The target was the bacterial protein known as prophage CP4-57 regulatory.

Target sequence: MHAPSALPETGFLRLKQIIGDPDANPPVPPLVPVKKSTWWKGCANGTYPEPVKIGPRATAWRVEDIRAFIEKCGRAAA

Starting antibody Fv: VH: QVQLVQSGAEVRKPGASVKVSCKASGDISDDLPISWVRQAPGQGLEWMGGIIPIVGLTNYAQAFQGRVTITANESTSTAYMELSSLRSEDTAIYYCARETDYGDALAYWGAGTLVTVSS VL: DIQMTQSPSTLSASIGDRVTITCRASEGIGNDLAWYQQKPGKAPKLLIYKASKLQSGAPSRFSGSGSGTDFTLTISSLQPDDFATYYCQQDYDYPKTFGGGTKLEIK

Co-folded model of the target and the binder:
């Protein structure tokens, strides 16, 4: 439901890059438009990709995993 | 309506450890982060660390790294903060607090647990 | 770590005054700033989140402004219930540091 081609081919995304941050300046549009609590619940039960630590205080998701998830959602809706 | 109920006051000697609990009840997203914040007598608020209970991810302030351990028991909706190698400077009120879905600010707070470290 | 500097540390004011309290971040935090009110013997209470959004249940005389590094909490007409200590907090990055506080006293 979004433009996966706007993502880099590899790298990492932080939470607000995934679920969006409409109050940011500039606003950050969502890739996966769900609430924070929904996202974490999905990570725990396998609905959403698992996070990785990219630093001692930095949690992120691999771009490849987010892209694959979004593509899977597009096929299921079809 | 979220309530955060903390365990009772504690007295410890220097060098000991203390473990404080924080149980959430009411209308919940147990998936949202919980933070621990302390306040020494007459002093300001100091963020210690936090946990995302459902996935067990923790973050600690550098000042407490190596001395603080934050855990959660999802089935009981309870978070714990354990502080080791206690010193008199650790005498403080220890608060747990929880975020909401609409922001990362701490909207819900426990009443606090007084920990006194004296010899 | 992002340092949060509040000023003034103590402020004396009279009922009905317009009061401003400032908070400066050591680096840009967007609008990821919260304001809390704390009365003696009580837990802090969230007033403002995302720099300017009023928390449910907070009186409308409280407002927040600013972005980036410079932020202001304003009380438009001071009431007796407003004499308390106020803290800012950045929630942009870990650790989620607090300012040193501003004690608002009756003049």

All structures described here, and every gain, loss or tie in binding, were computed rather than measured.

Step 1 made the replacement H:I52L in CDR-H2, where the isoleucine lay against Trp40 on a target helix. (H: and L: mark the antibody's heavy and light chains, target residues have no prefix, and each chain is numbered sequentially.) Its predicted effect was to weaken binding greatly, and the variant could not be placed reliably on the target. Leucine branches farther from the backbone than isoleucine, so shape probably mattered here as well as hydrophobicity.

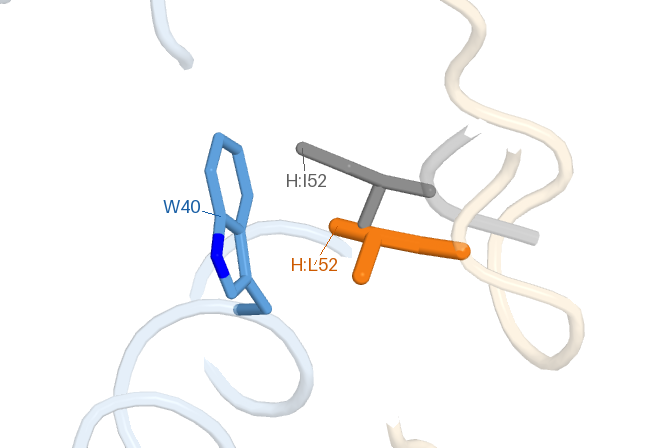
H:I52L beside Trp40, with the old side chain gray, the new one orange and the target blue. In every panel, a dashed line is a polar contact in that particular model; some don't hold up in repeat predictions, and the text doesn't count them.

Step 2 introduced L:Y94F in CDR-L3, whose tyrosine touched Arg57 in a target loop. With this replacement, predicted binding held steady. Phenylalanine kept the contact, suggesting that the hydroxyl contributed little. The starting design remained the parent.

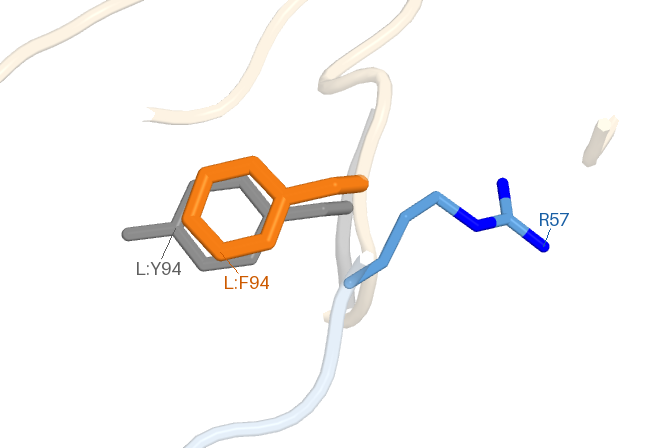
L:Y94F beside Arg57.

Step 3 combined H:D101S + L:D32N. H:Asp101, in CDR-H3, touched Lys35 and Ser37 and hydrogen-bonded to Ser37 and to the backbone of Lys36 and Ser37. L:Asp32, in CDR-L1, formed a salt bridge with Lys16 but lay near the like-charged Asp21. One would expect this variant to bind far more weakly than the parent. No dependable complex emerged. Removing two carboxylates from a lysine-rich surface was a plausible cause, though their effects could not be separated.

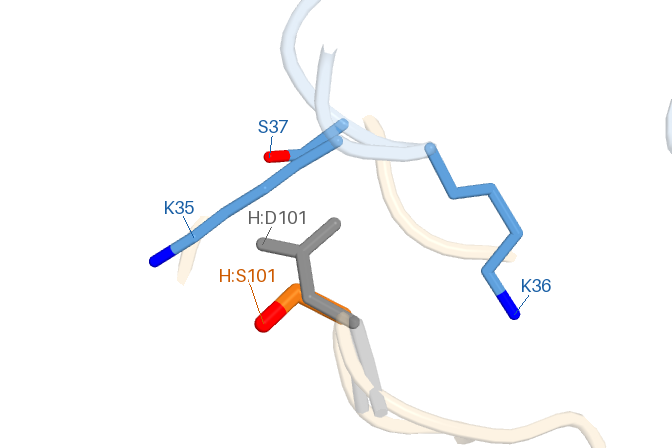
H:D101S with Lys35, Lys36 and Ser37.

Step 4 tested L:K50Q in CDR-L2. The lysine formed a salt bridge with Asp21 and touched Asp23, while sitting close to the positive Lys16. The modelled interaction suffered. Glutamine retained only the Asp23 contact, and L:Pro95 parted from Arg57. The attraction to Asp21 had apparently outweighed the repulsion from Lys16.

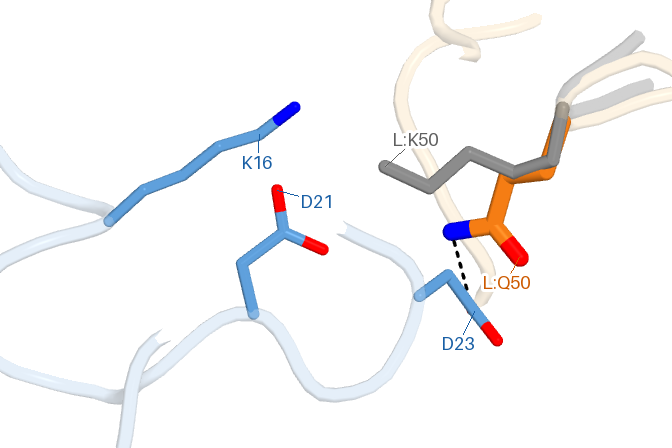
L:K50Q among Lys16, Asp21 and Asp23.

In step 5, H:V55M lengthened a CDR-H2 side chain that rested on Trp40 and Ala44. The replacement was predicted to strengthen binding. Methionine kept those contacts and reached Cys43 and Pro51, while H:Asn59 came against Arg57. The longer, flexible side chain probably covered nonpolar surface beyond valine's reach. This variant became the parent.

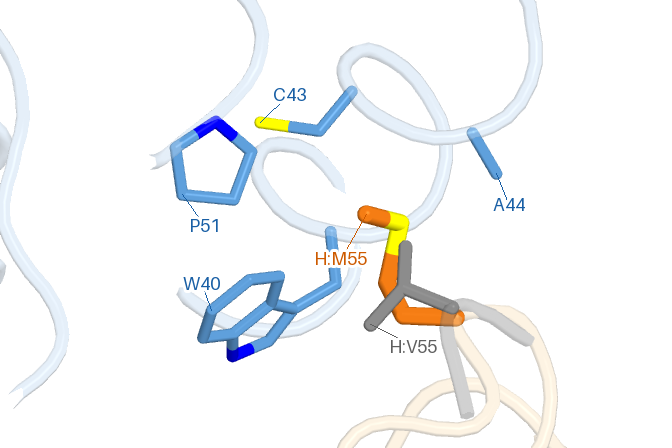
H:V55M with Trp40, Cys43, Ala44 and Pro51.

Step 6 made H:T100K in CDR-H3, where the threonine hydrogen-bonded to Lys36 through its backbone. With lysine, computed binding weakened sharply, and the binding position became uncertain. A backbone bond does not directly explain such sensitivity to the side chain. A longer residue may have disturbed the loop, and positive charge may also have been unwelcome near the target's lysines.

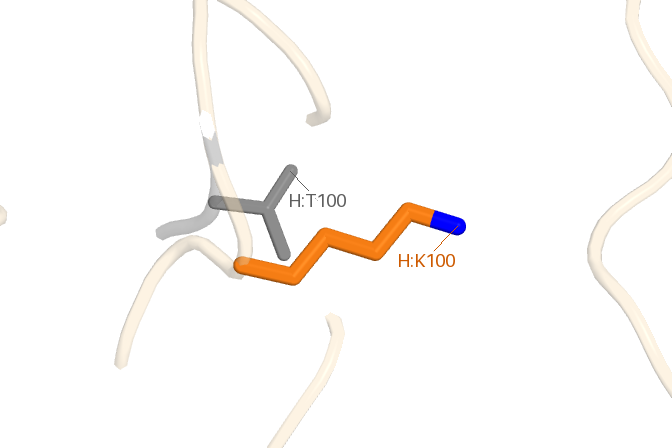
H:T100K, with no target residue near enough to be drawn.

Step 7 introduced H:I54F at a CDR-H2 position touching Trp40, Lys41 and Ala44. One would expect the variant to bind about as tightly as the parent. Phenylalanine touched only Ala44, but H:Asp31 gained contact with Trp40, perhaps offsetting the loss. The parent was kept.

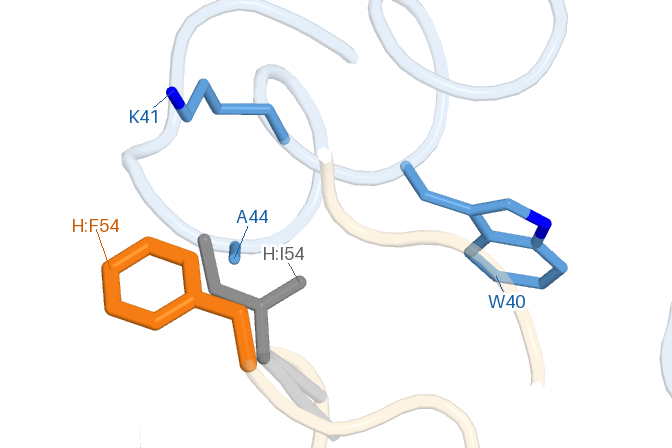
H:I54F near Trp40, Lys41 and Ala44.

Step 8 tested H:L57S, replacing another CDR-H2 residue that leaned on Trp40. The predicted interaction was weaker. Serine made no lasting contact with the target, presumably being too small and polar to cover the indole ring.

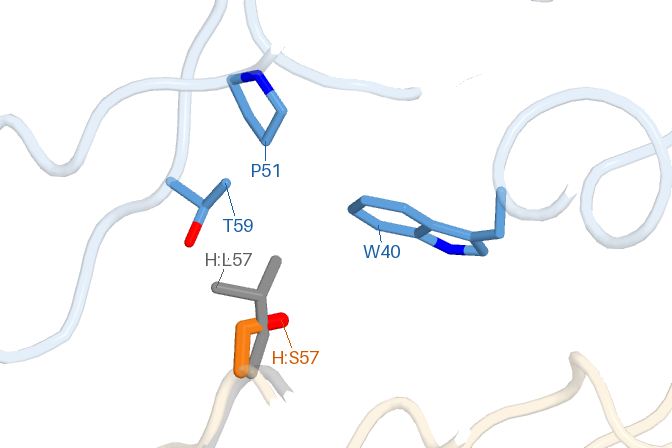
H:L57S near Trp40, Pro51 and Thr59.

In step 9, L:Y94W enlarged the aromatic residue that lay against Arg57. The replacement left computed binding essentially as it was. Tryptophan only grazed the arginine, suggesting that close ring stacking was not important here. It was not carried forward.

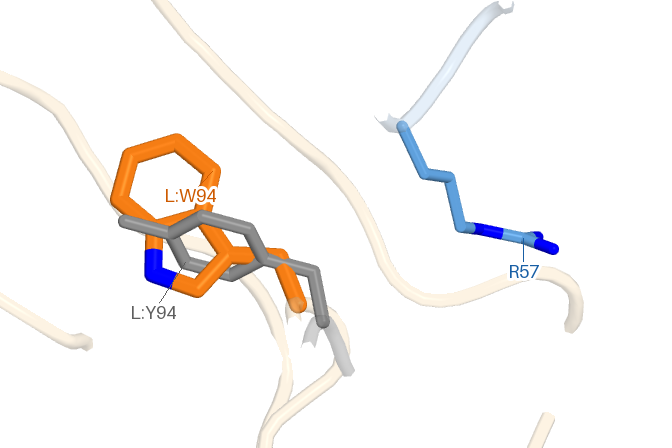
L:Y94W beside Arg57.

Step 10 applied L:K50P to the lysine that paired with Asp21, touched Asp23 and lay near Lys16. With proline, predicted binding weakened. The Asp23 contact survived, but the salt bridge disappeared and H:Asn59 left Arg57. New hydrogen bonds from L:Tyr49 to Lys16 and from the L:Tyr92 backbone to Arg14, and a salt bridge from L:Asp93 to Arg57, did not compensate. As with glutamine, losing the charge opposite Asp21 was the likely cost.

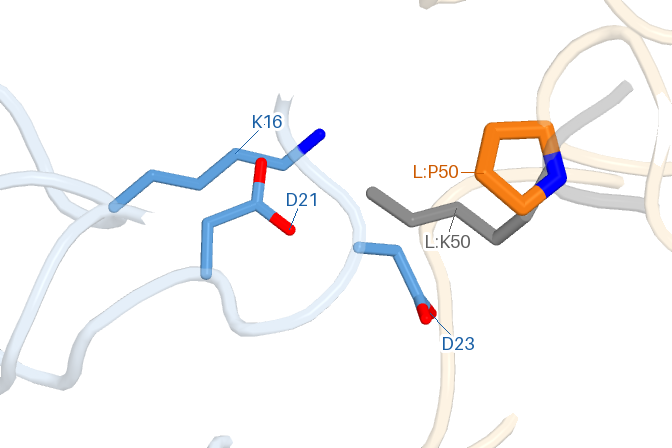
L:K50P among Lys16, Asp21 and Asp23.

Step 11 paired H:L57I + H:T100Q, altering the leucine on Trp40 and the threonine whose backbone bonded to Lys36. One would expect much weaker binding than with the parent. The model yielded no trustworthy arrangement. Either replacement could have been responsible, but the resemblance to H:T100K suggested that H:100 might tolerate long side chains poorly, whatever their charge.

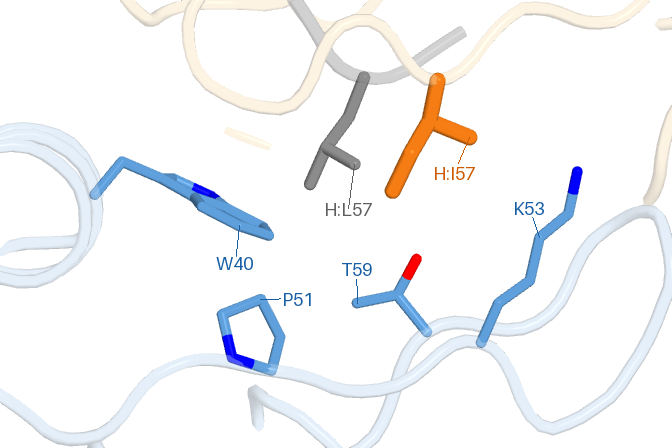
H:L57I near Trp40, Pro51, Lys53 and Thr59.

Step 12 made H:D101G, removing the side chain that touched Lys35 and hydrogen-bonded to Lys36 and Ser37. The modelled interaction suffered severely, leaving no well-defined complex. This time the effect belonged to H:101 alone. Lys36 and Ser37 lie at the start of a helix, where exposed backbone NH groups suit a carboxylate, so the aspartate probably served as an anchor. Glycine may also have loosened the loop.

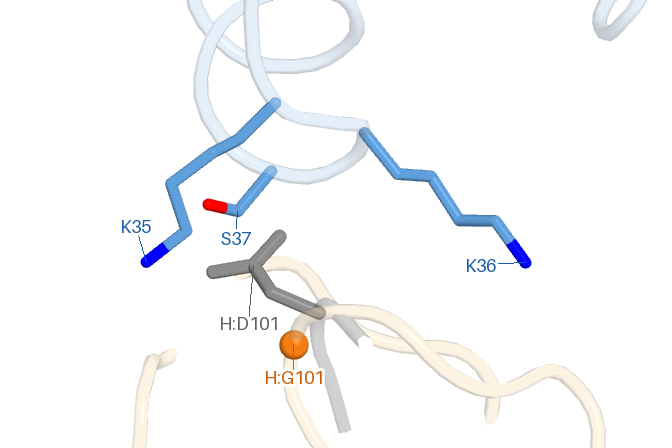
H:D101G with Lys35, Lys36 and Ser37.

Step 13 introduced H:D104Y in CDR-H3, where the aspartate formed salt bridges with Lys16 and Lys36. Its computed effect was to leave binding about the same. Tyrosine lay against both lysines, so packing apparently substituted for charge pairing. The parent retained aspartate.

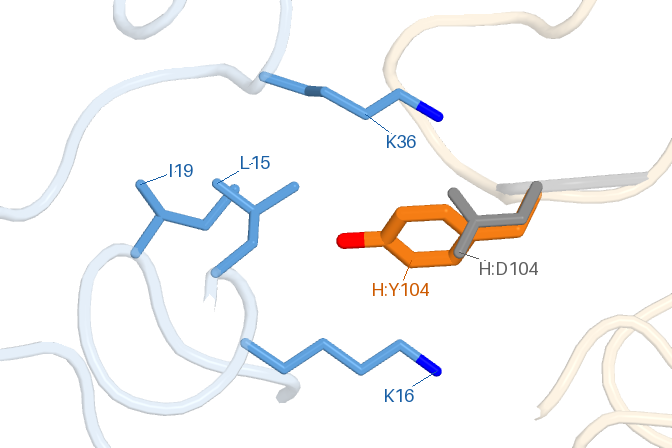
H:D104Y with Leu15, Lys16, Ile19 and Lys36.

Step 14 combined H:D101G + L:K53A, removing the aspartate bonded to Lys36 and Ser37 and a CDR-L2 lysine that formed a salt bridge with Asp23. With this pair, predicted binding fell steeply, and the antibody's placement was again unresolved. Because H:D101G had done as much alone, the result said little about L:Lys53.

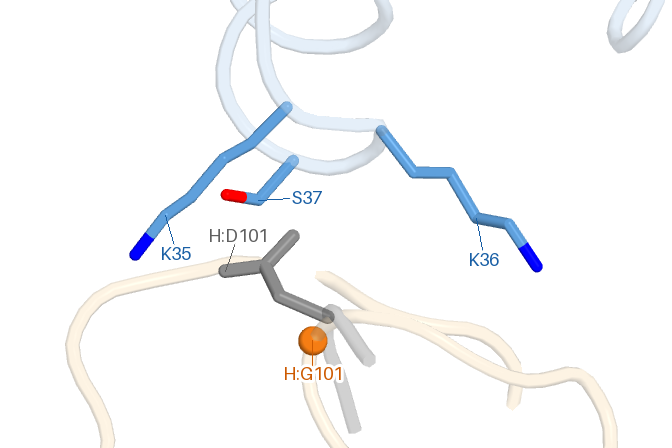
H:D101G, from the paired replacement, with Lys35, Lys36 and Ser37.

Step 15 tested H:L57N at the leucine resting on Trp40. One would expect this variant to bind more weakly than the parent. Asparagine held no persistent target contact, and H:Asn59 lost touch with Arg57. Since asparagine is nearer to leucine in size than serine is, the two results together pointed to a need for nonpolar surface.

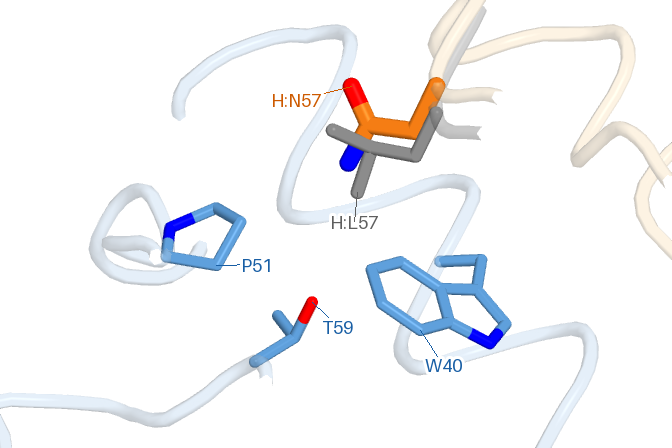
H:L57N near Trp40, Pro51 and Thr59.

In step 16, L:Y94K put a lysine in place of the tyrosine touching Arg57. The predicted interaction benefited. Lysine still lay against the arginine and added a hydrogen bond through its own backbone. Charge would not have suggested this result; a flexible side chain may have allowed an approach that none of the aromatic residues did. This variant became the parent.

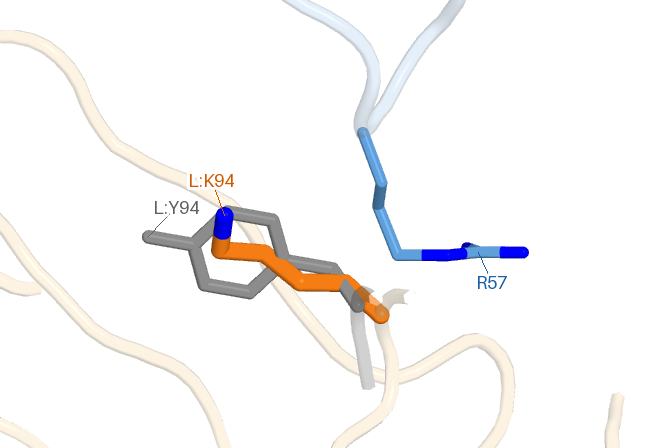
L:Y94K beside Arg57.

Step 17 made H:N59D in CDR-H2, where the asparagine touched Arg57. The replacement strengthened computed binding. Aspartate kept that contact and formed a salt bridge with the target's Lys53. Elsewhere, L:Asp32 regained its salt bridge with Lys16, while L:Asp1 lost its own with Arg57. Adding negative charge between two basic residues, with little change in shape, was the likely benefit. The replacement was carried forward.

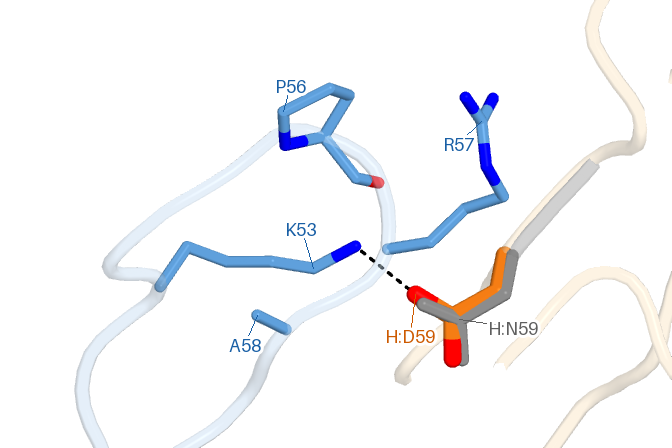
H:N59D with the target's Lys53, Pro56, Arg57 and Ala58.

Step 18 combined H:D31F + H:I52V. H:Asp31, in CDR-H1, touched Ser37 and Lys41, though its original salt bridge with Lys41 was no longer present, and H:Ile52 lay on Trp40. With the pair, predicted binding improved. Both new residues kept their predecessors' contacts, while H:Ile54 lost contact with Lys41. Phenylalanine may have covered the hydrocarbon portion of Lys41 better, and valine preserved the β-branching that leucine had lacked in step 1. Neither replacement could be credited alone, and both were retained.

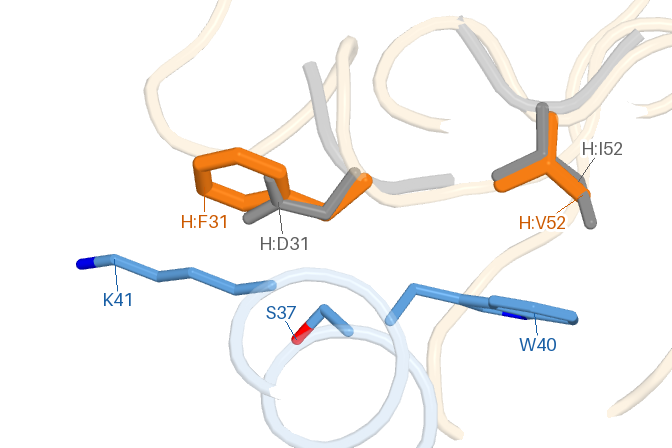
H:D31F + H:I52V with Ser37, Trp40 and Lys41.

The best design overall thus carried H:D31F + H:I52V + H:V55M + H:N59D + L:Y94K. It was predicted to bind far better than the starting design, and its interface was modelled with confidence. In that model L:Lys94 still touched Arg57, but its backbone hydrogen bond was absent, and the backbone of H:Tyr60 bonded to the arginine.

Best design: VH: QVQLVQSGAEVRKPGASVKVSCKASGDISDFLPISWVRQAPGQGLEWMGGIVPIMGLTDYAQAFQGRVTITANESTSTAYMELSSLRSEDTAIYYCARETDYGDALAYWGAGTLVTVSS VL: DIQMTQSPSTLSASIGDRVTITCRASEGIGNDLAWYQQKPGKAPKLLIYKASKLQSGAPSRFSGSGSGTDFTLTISSLQPDDFATYYCQQDYDKPKTFGGGTKLEIK

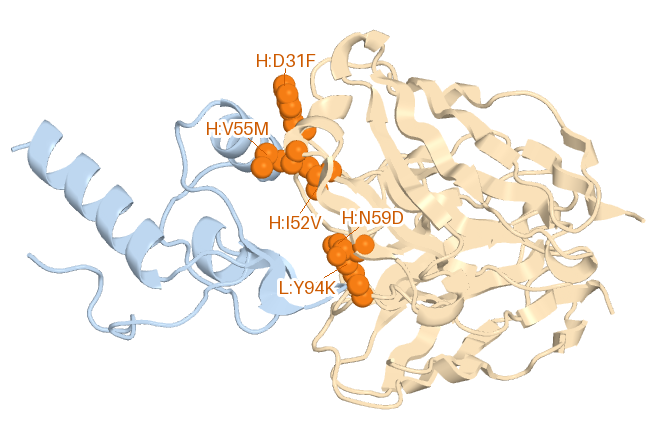
The complete final complex, with the target pale blue, the antibody pale orange and the side chains that differ from the start as orange spheres.

The predictions favored a binder that covered the nonpolar patch around Trp40 and matched the charges surrounding it. CDR-H2 supplied the cover, with a β-branched residue at H:52, a hydrophobic one at H:54, leucine at H:57, and a methionine at H:55 long enough to reach Cys43 and Pro51. Phenylalanine at H:31, against Ser37 and Lys41, was favored in combination with valine at H:52.

Among the polar contacts, the models favored aspartate at H:101 for the helix beginning at Lys36 and Ser37, with threonine kept beside it at H:100. They also favored aspartate at H:59 opposite the target's Lys53, and lysine at L:50 opposite Asp21. H:104 accepted either aspartate or tyrosine against Lys16 and Lys36, and at L:94, beside Arg57, lysine fared better than any aromatic residue tried.

The changes to avoid, on these predictions, were leucine at H:52, polar residues at H:57, long side chains at H:100, and loss of the carboxylate at H:101 or the positive charge at L:50. Larger aromatic side chains at H:54 and L:94 brought no predicted gain.